# Mutations at the interface of a minibinder for a YkgJ family protein

The target was a YkgJ family cysteine cluster protein from a Chloroflexota bacterium, and the binder was a helical miniprotein of 91 residues.

Target sequence: MKKKIAADSDTIQEETTTDGSVPCFLCGVCCSKYHVQVSFIEARRIADNLGVAWEEWLDKYVEPTWPGTQSFLLRRLDGVCIFLDKMTDRSLCSIHSFKPSSCLDWTASLFRRECQDGLTKCWNLTVDSSGRPVGTEQKLHEFHVFLETIH

Starting binder sequence: NSLITEEELEEAIQKVEEAARSEESKKEFLEMASDYFSEYLDSNLLLLFLDQLEKFYILIKSAEDEEEKEEQLRKMRNFMRKFFKFVNKNQ

This is the structural model for those sequences.
Amino acid sequence: MKKKIAADSDTIQEETTTDGSVPCFLCGVCCSKYHVQVSFIEARRIADNLGVAWEEWLDKYVEPTWPGTQSFLLRRLDGVCIFLDKMTDRSLCSIHSFKPSSCLDWTASLFRRECQDGLTKCWNLTVDSSGRPVGTEQKLHEFHVFLETIH
Amino acid sequence: NSLITEEELEEAIQKVEEAARSEESKKEFLEMASDYFSEYLDSNLLLLFLDQLEKFYILIKSAEDEEEKEEQLRKMRNFMRKFFKFVNKNQ
């Protein structure tokens, strides 16, 4: 269902059927900002799927100064999750198919600061008070084509 | 978010311990901690911090005697100190 678009000379607002709803657009901002805690069971599962020995897991993939009990914090390299693979047009999680529950439960939304930051950084689009992306017709089109490409 | 000083952290630890001893509502305990530490922690770190505090609160309230209760309080203090060392180091 096509929504009414508010337009001016160089910018338009696009309306969605669900305010703020957006599929993840692979900007990598949440993986760049969030510290990810994993349970002992999750850590074992991830290490097994990676094919790394537990000793290597403890040495390379977790934060050694993390004080949490019966849990690990995923290591960060250069300020981002060690599993984030930055590419020219998108950022991909190298453990996407076996990611921890906190990452599985995370849902993208244009009401989230991380997604707003990603939209601005990657697409030069802003978000209005109703959770709708705002910018030039060209940038909105490019963004939507990208979303169709990755989903 | 502001870096927490050693003096501010020790004051905050005392407030958390007093609340863990006296507050009978887990929700109220966590809300007090959330309100106090939101100045120093972004939302992600705050949630991780509160998750750990919740575990300690449960153990403190379910302690069978004063010795066990005091042991959990000591572990909670040590956790808070280490957590903020981690946060300050990673700023």
């Amino acid at each position: 269902m096509k929504k009414k678009i508010a337009a001016d000379s160089d910018t338009i607002q696009e309306e969605t059927t669900t305010d703020g709803s957006v599929p993840c657009f692979l900007c990598g901002v949440c993986c760049s900002k969030y510290h990810v805690q994993v349970s002992f069971i999750e850590a074992r599962r991830i290490a097994d799927n990676l094919g790394v020995a537990w000793e290597e897991w403890l040495d390379k993939y977790v934060e050694p100064t993390w004080p949490g009990t019966q849990s690990f914090l995923l290591r960060r390299l250069d300020g981002v999750c060690i599993f984030l693979d930055k590419m020219t047009d998108r950022s991909l999680c190298s453990i996407h198919s076996f990611k921890p529950s906190s990452c599985l439960d995370w849902t993208a939304s244009l009401f989230r600061r991380e997604c707003q930051d990603g939209l601005t950084k990657c697409w030069n689009l802003t978000v209005d008070s109703s959770g709708r992306p705002v910018g030039t017709e060209q940038k909105l089109h490019e963004f939507h084509v990208f979303l169709e490409t990755i989903h | 978010n502001s870096l927490i000083t050693e003096e501010e952290l020790e004051e905050a630890i005392q407030k958390v311990e007093e609340a863990a001893r006296s507050e009978e509502s887990k929700k109220e305990f966590l809300e007090m901690a959330s309100d106090y530490f939101s100045e120093y922690l972004d939302s992600n770190l705050l949630l991780l911090f509160l998750d750990q505090l919740e575990k300690f609160y449960i153990l403190i309230k379910s302690a069978e005697d004063e010795e066990e209760k005091e042991e959990q309080l000591r572990k909670m203090r040590n956790f808070m100190r280490k957590f903020f060392k981690f946060v300050n180091k990673n700023q």

The site lay in target loops and comprised Y34, H35, Q37, E63, T65 through S71, and L73. The binder met it with N44, L45, L48 and Q52 from helix 3, and F79, K82, F83 and F86 from helix 4.

All structures and outcomes described here were computed, and none was measured. Each design was compared with the parent sequence, the highest-ranked sequence up to that point. Mutations always refer to the binder.

## K82F

K82, in helix 4, packed against target P67. With phenylalanine in its place, the design ranked far lower than the parent sequence. It could not be placed reliably on the target, so the cause was uncertain, although a rigid ring may have been too bulky beside the proline.

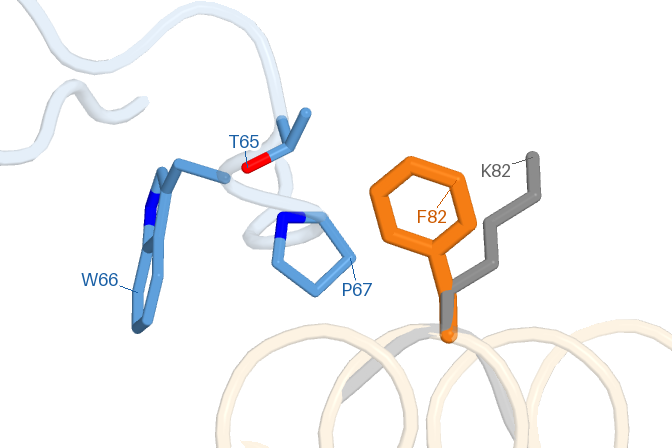
K82F, overlaid on the parent's pose near target T65, W66 and P67, with the old side chain gray, the new one orange and target residues blue. These views use one predicted model apiece and draw its polar contacts as dashes; the text follows the consensus of the predictions, so the two can differ.

## Q52E

Q52, in helix 3, hydrogen-bonded to target Q37 and T69, including the T69 backbone, and lay against G68. Substituting glutamate ranked higher, and this design became the parent sequence. E52 only grazed target Q37, G68, T69 and S71, while binder F86 gained packing on target T65. The contacts did not readily explain the improvement, since hydrogen bonds had been lost.

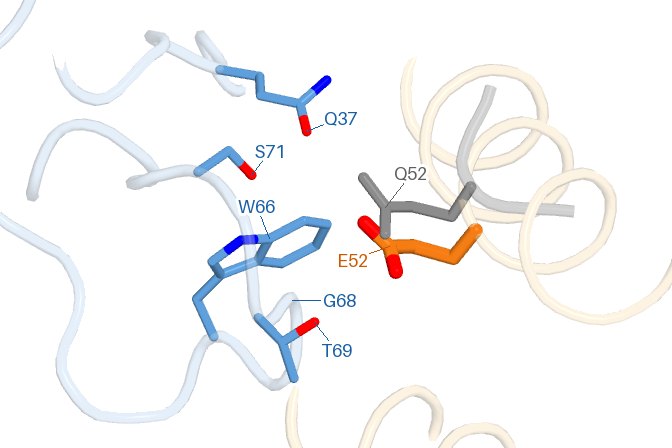
Q52E with target Q37, W66, G68, T69 and S71.

## F79K and F86Y

Both mutations altered helix 4, where F79 rested on target P67 and F86 on target H35, E63, T65, W66 and L73. The pair ranked far lower, and no dependable binding mode emerged. Lysine put a charge where a ring had covered the proline, and tyrosine added a hydroxyl in close quarters. Either could have been responsible.

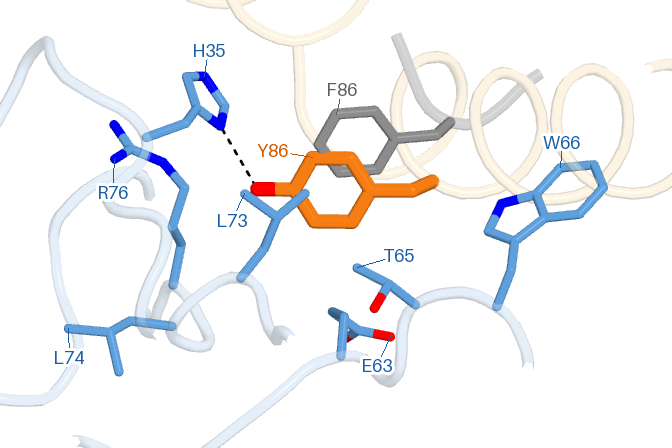
F86Y with target H35, E63, T65, W66, L73, L74 and R76.

## F83L

F83, in helix 4, packed on target W66 and P67. Leucine here ranked far lower and left the position of the binder uncertain. Although also hydrophobic, leucine lacks the flat aromatic face that probably suited the tryptophan.

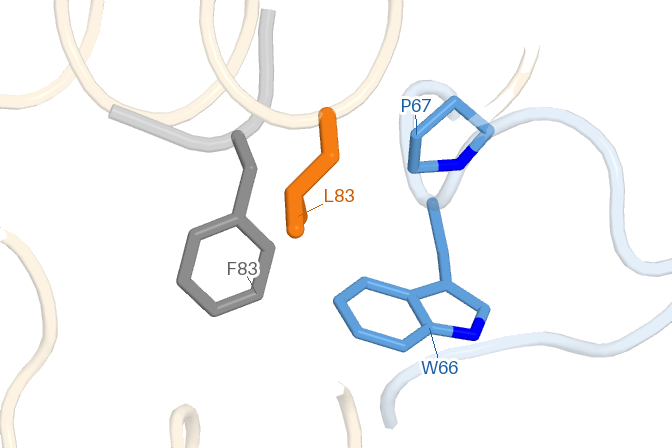
F83L with target W66 and P67.

## L45V

L45, in helix 3, lay against target H35. The valine design ranked lower. V45 scarcely reached the histidine, and a new hydrogen bond from binder N90 to target T65 did not compensate. Valine is shorter and its β-branch is less suited to a helix, and both may have mattered.

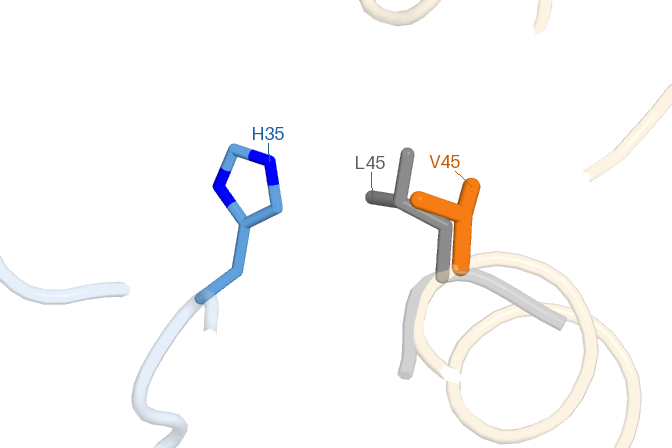
L45V with target H35.

## N44T

N44, in helix 3, packed on target Y34 and hydrogen-bonded to the backbone of H35. Changing it to threonine produced a far lower rank. T44 still touched Y34, but the hydrogen bond disappeared, as did the packing of binder F86 on H35. The threonine hydroxyl was probably held too close to the helix to reach the target backbone.

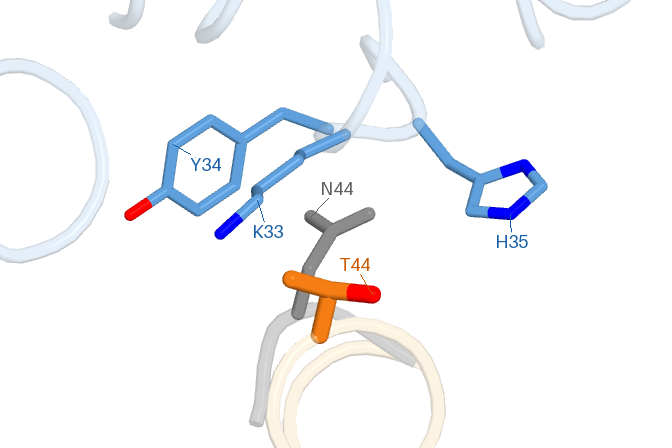
N44T with target K33, Y34 and H35.

## E39D and L45P

E39, in helix 2, had no persistent contact with the target, whereas L45 touched target H35. Together the mutations ranked far lower. Neither new residue engaged the target steadily, and binder F86 lost H35. Proline, which lacks a backbone NH and can distort a helix, was the likelier cause, though the two were not separated.

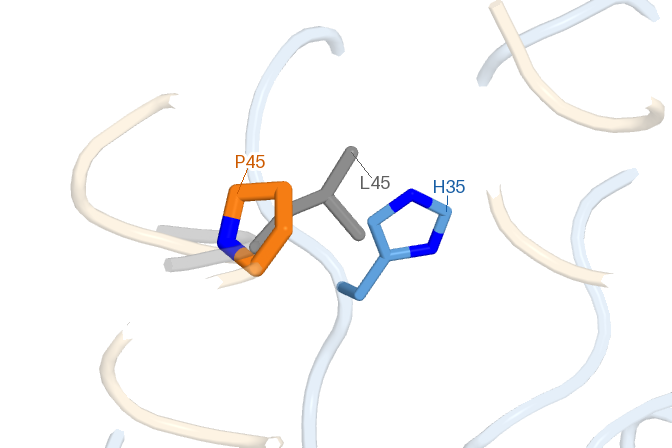
L45P with target H35.

## N44Q

Glutamine lengthened N44, the partner of target Y34 and the H35 backbone, by one methylene. The design ranked about level with the parent sequence, which was retained. Q44 kept the backbone hydrogen bond and packed on H35 in place of Y34. Binder D51 and E52 gained hydrogen bonds to target Q70, and K55 to T69, without net benefit. The contrast with threonine suggested that reaching the H35 backbone mattered more than touching Y34.

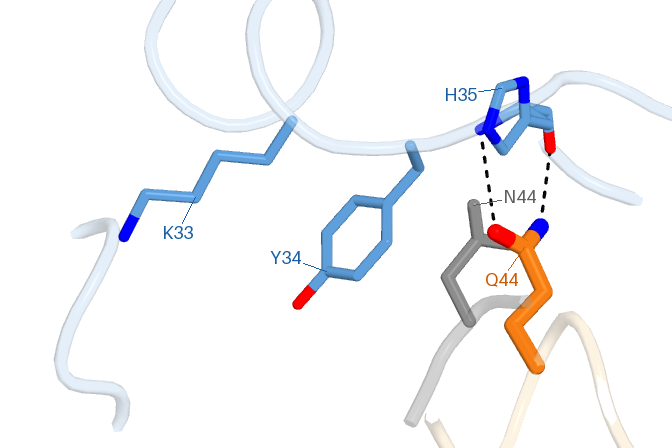
N44Q with target K33, Y34 and H35.

## F79Y

This mutation added a hydroxyl to F79, the ring resting on target P67. A lower rank followed. Y79 still packed on the proline, but binder F86 lost its contact with target H35. The hydroxyl may have shifted how helix 4 sat on the loops.

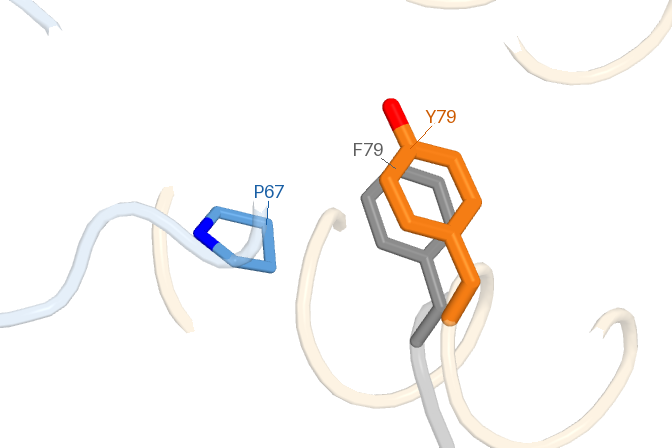
F79Y with target P67.

## N44G and F86H

N44 contacted target Y34 and the H35 backbone, and F86 packed among target H35, E63, T65, W66 and L73. The double mutant ranked far lower, with no credible placement on the target. Glycine removed a hydrogen-bonding side chain and histidine made a nonpolar contact more polar, but their effects could not be distinguished here.

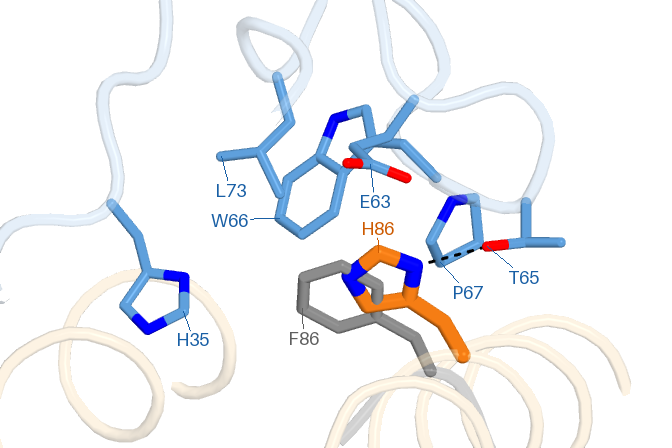
F86H with target H35, E63, T65, W66, P67 and L73.

## N44H and K82N

These mutations replaced N44, beside target Y34 and H35, and K82, on target P67. The design ranked higher and was carried forward as the parent sequence.

H44 kept the hydrogen bond to the H35 backbone and packed on both Y34 and H35, while N82 stayed on P67. Binder L48 gained target H35, and E52 gained W66 and a hydrogen bond to the Q70 backbone. Binder L45, F83 and F86 lost target H35, P67 and E63, respectively. Histidine plausibly helped by combining a hydrogen-bonding group with a ring for aromatic packing, but neither mutation was tested alone.

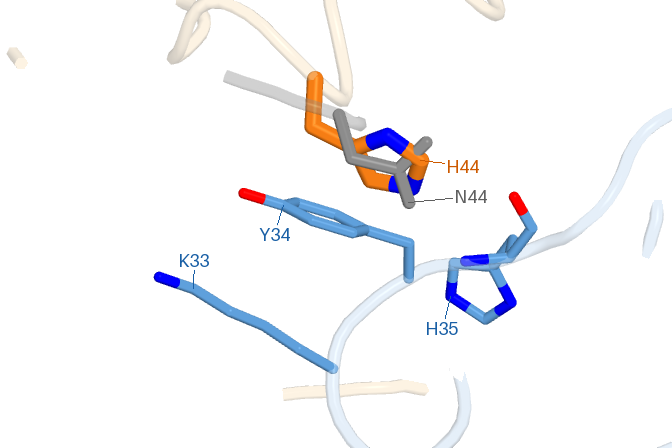
N44H with target K33, Y34 and H35.

## F83L with H44 and N82 present

In this parent sequence, F83 packed only on target W66. Leucine again ranked far lower. L83 touched both W66 and P67, and binder L45 regained target H35 while E52 bonded to T69. However, binder H44 lost target Y34, L48 lost H35 and E52 lost W66. The result in both backgrounds suggested that the larger aromatic ring helped to seat the whole interface.

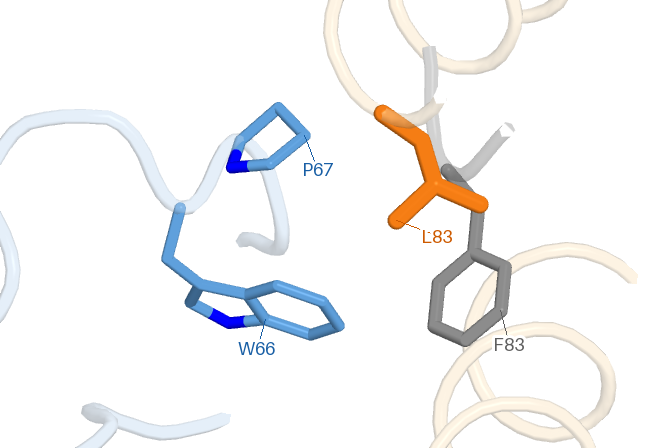
F83L with target W66 and P67.

## F86H

F86 now packed on target H35, T65, W66, P67 and L73. Histidine, introduced alone this time, ranked far lower, and the model settled on no reliable complex. A smaller, polar ring was probably a poor match for the nonpolar surfaces of W66, P67 and L73.

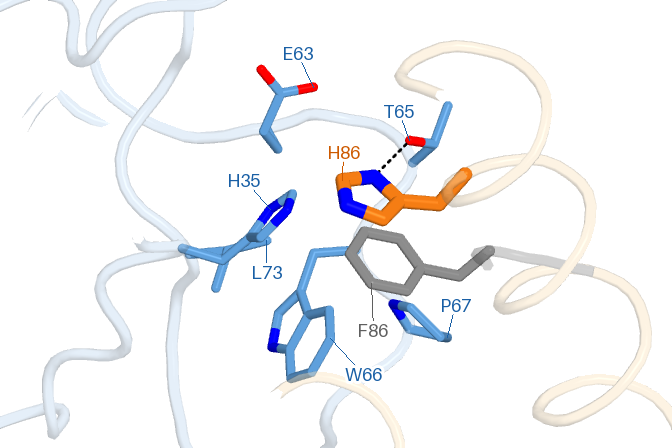
F86H with target H35, E63, T65, W66, P67 and L73.

## D51N

D51, in helix 3, only brushed target Q37. The asparagine design ranked higher and became the parent sequence. N51 hydrogen-bonded to Q37, and binder L48 gained a backbone hydrogen bond to the same residue along with packing on target L73. Binder E52 lost target W66. A neutral amide can both donate and accept hydrogen bonds and is easier to bury than a carboxylate, which probably made it the better partner for glutamine.

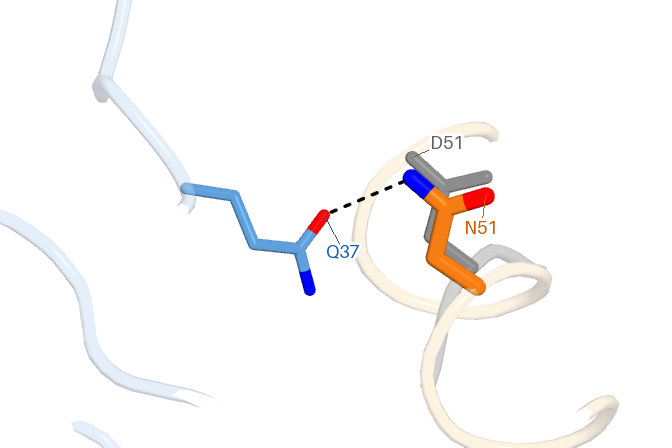
D51N with target Q37.

## L48M and F86L

L48, in helix 3, packed on target H35, Q37, W66 and L73, and its backbone bonded to Q37. F86 covered target H35, T65, W66, P67 and L73. Mutating both gave a far lower rank. M48 kept its contacts except for W66, whereas L86 merely skimmed T65 and P67. Poorer coverage of the tryptophan was a plausible cause, and both mutations contributed to that loss.

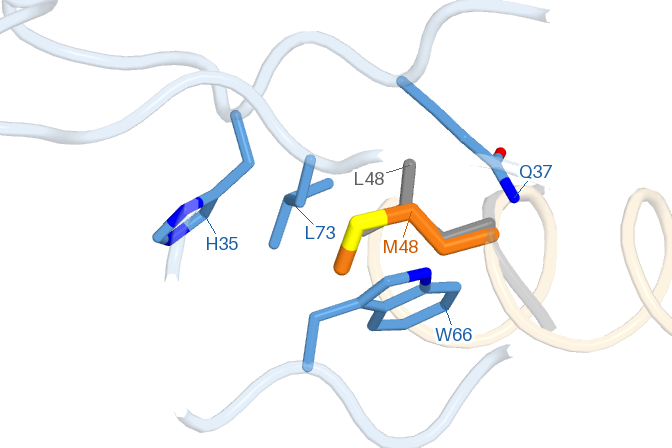
L48M with target H35, Q37, W66 and L73.

## L48R

Arginine alone replaced L48, which sat among target H35, Q37, W66 and L73. This design ranked far lower. R48 packed on Q37 and W66 but lost L73, and it hydrogen-bonded to the H35 backbone, while binder H44 lost both its bond and its packing there. Binder F56 lost target Q70, although E52 gained W66 and a bond to the S71 backbone. The long, charged side chain appeared to displace H44 while fitting poorly in a largely hydrophobic position.

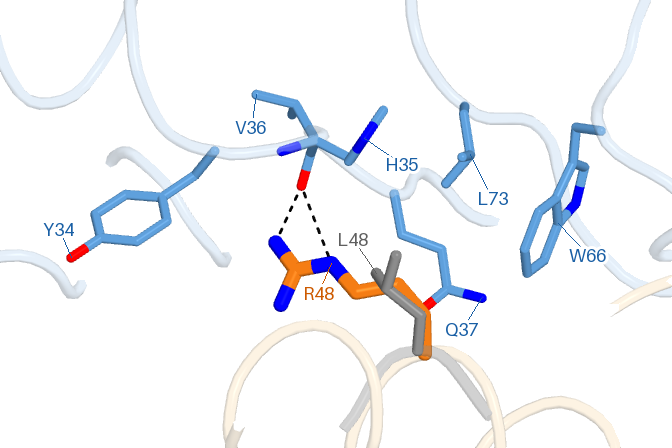
L48R with target Y34, H35, V36, Q37, W66 and L73.

## The final design

The highest-ranked design carried N44H, D51N, Q52E and K82N. It ranked far higher than the starting binder, and its interface was predicted with confidence.

Final binder sequence: NSLITEEELEEAIQKVEEAARSEESKKEFLEMASDYFSEYLDSHLLLLFLNELEKFYILIKSAEDEEEKEEQLRKMRNFMRNFFKFVNKNQ

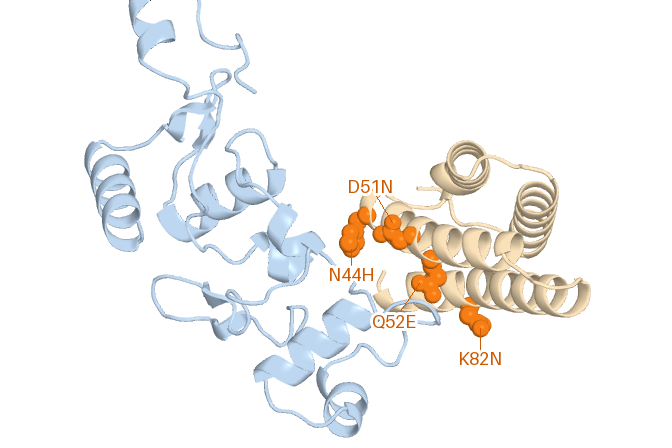
The final complex, with the target pale blue, the binder pale orange and the side chains that differ from the start as orange spheres.

## What the predictions favored at this site

The predictions favored a hydrophobic core around target W66, P67 and L73, supplied by binder L48, F79, F83 and F86. Leucine at 83, histidine at 86, arginine at 48 and, less severely, tyrosine at 79 each ranked lower as single mutations.

Around this core, binder position 44 favored a side chain able to hydrogen-bond to the target H35 backbone. Asparagine, glutamine and histidine all did so, with histidine present in the best design. Position 51 favored a neutral amide facing target Q37. Glutamate was preferred to glutamine at 52, and in the final complex it bonded to target S71 and the backbone of T69 and Q70, while binder K55 and F56 packed on Q70.

Position 82, beside target P67, accommodated lysine or asparagine but not phenylalanine, and position 45 favored leucine over valine and probably proline. Additional hydrogen bonds did not by themselves raise the rank, and the predictions argued against any mutation that gained them at the expense of the aromatic core or the bond from position 44 to H35.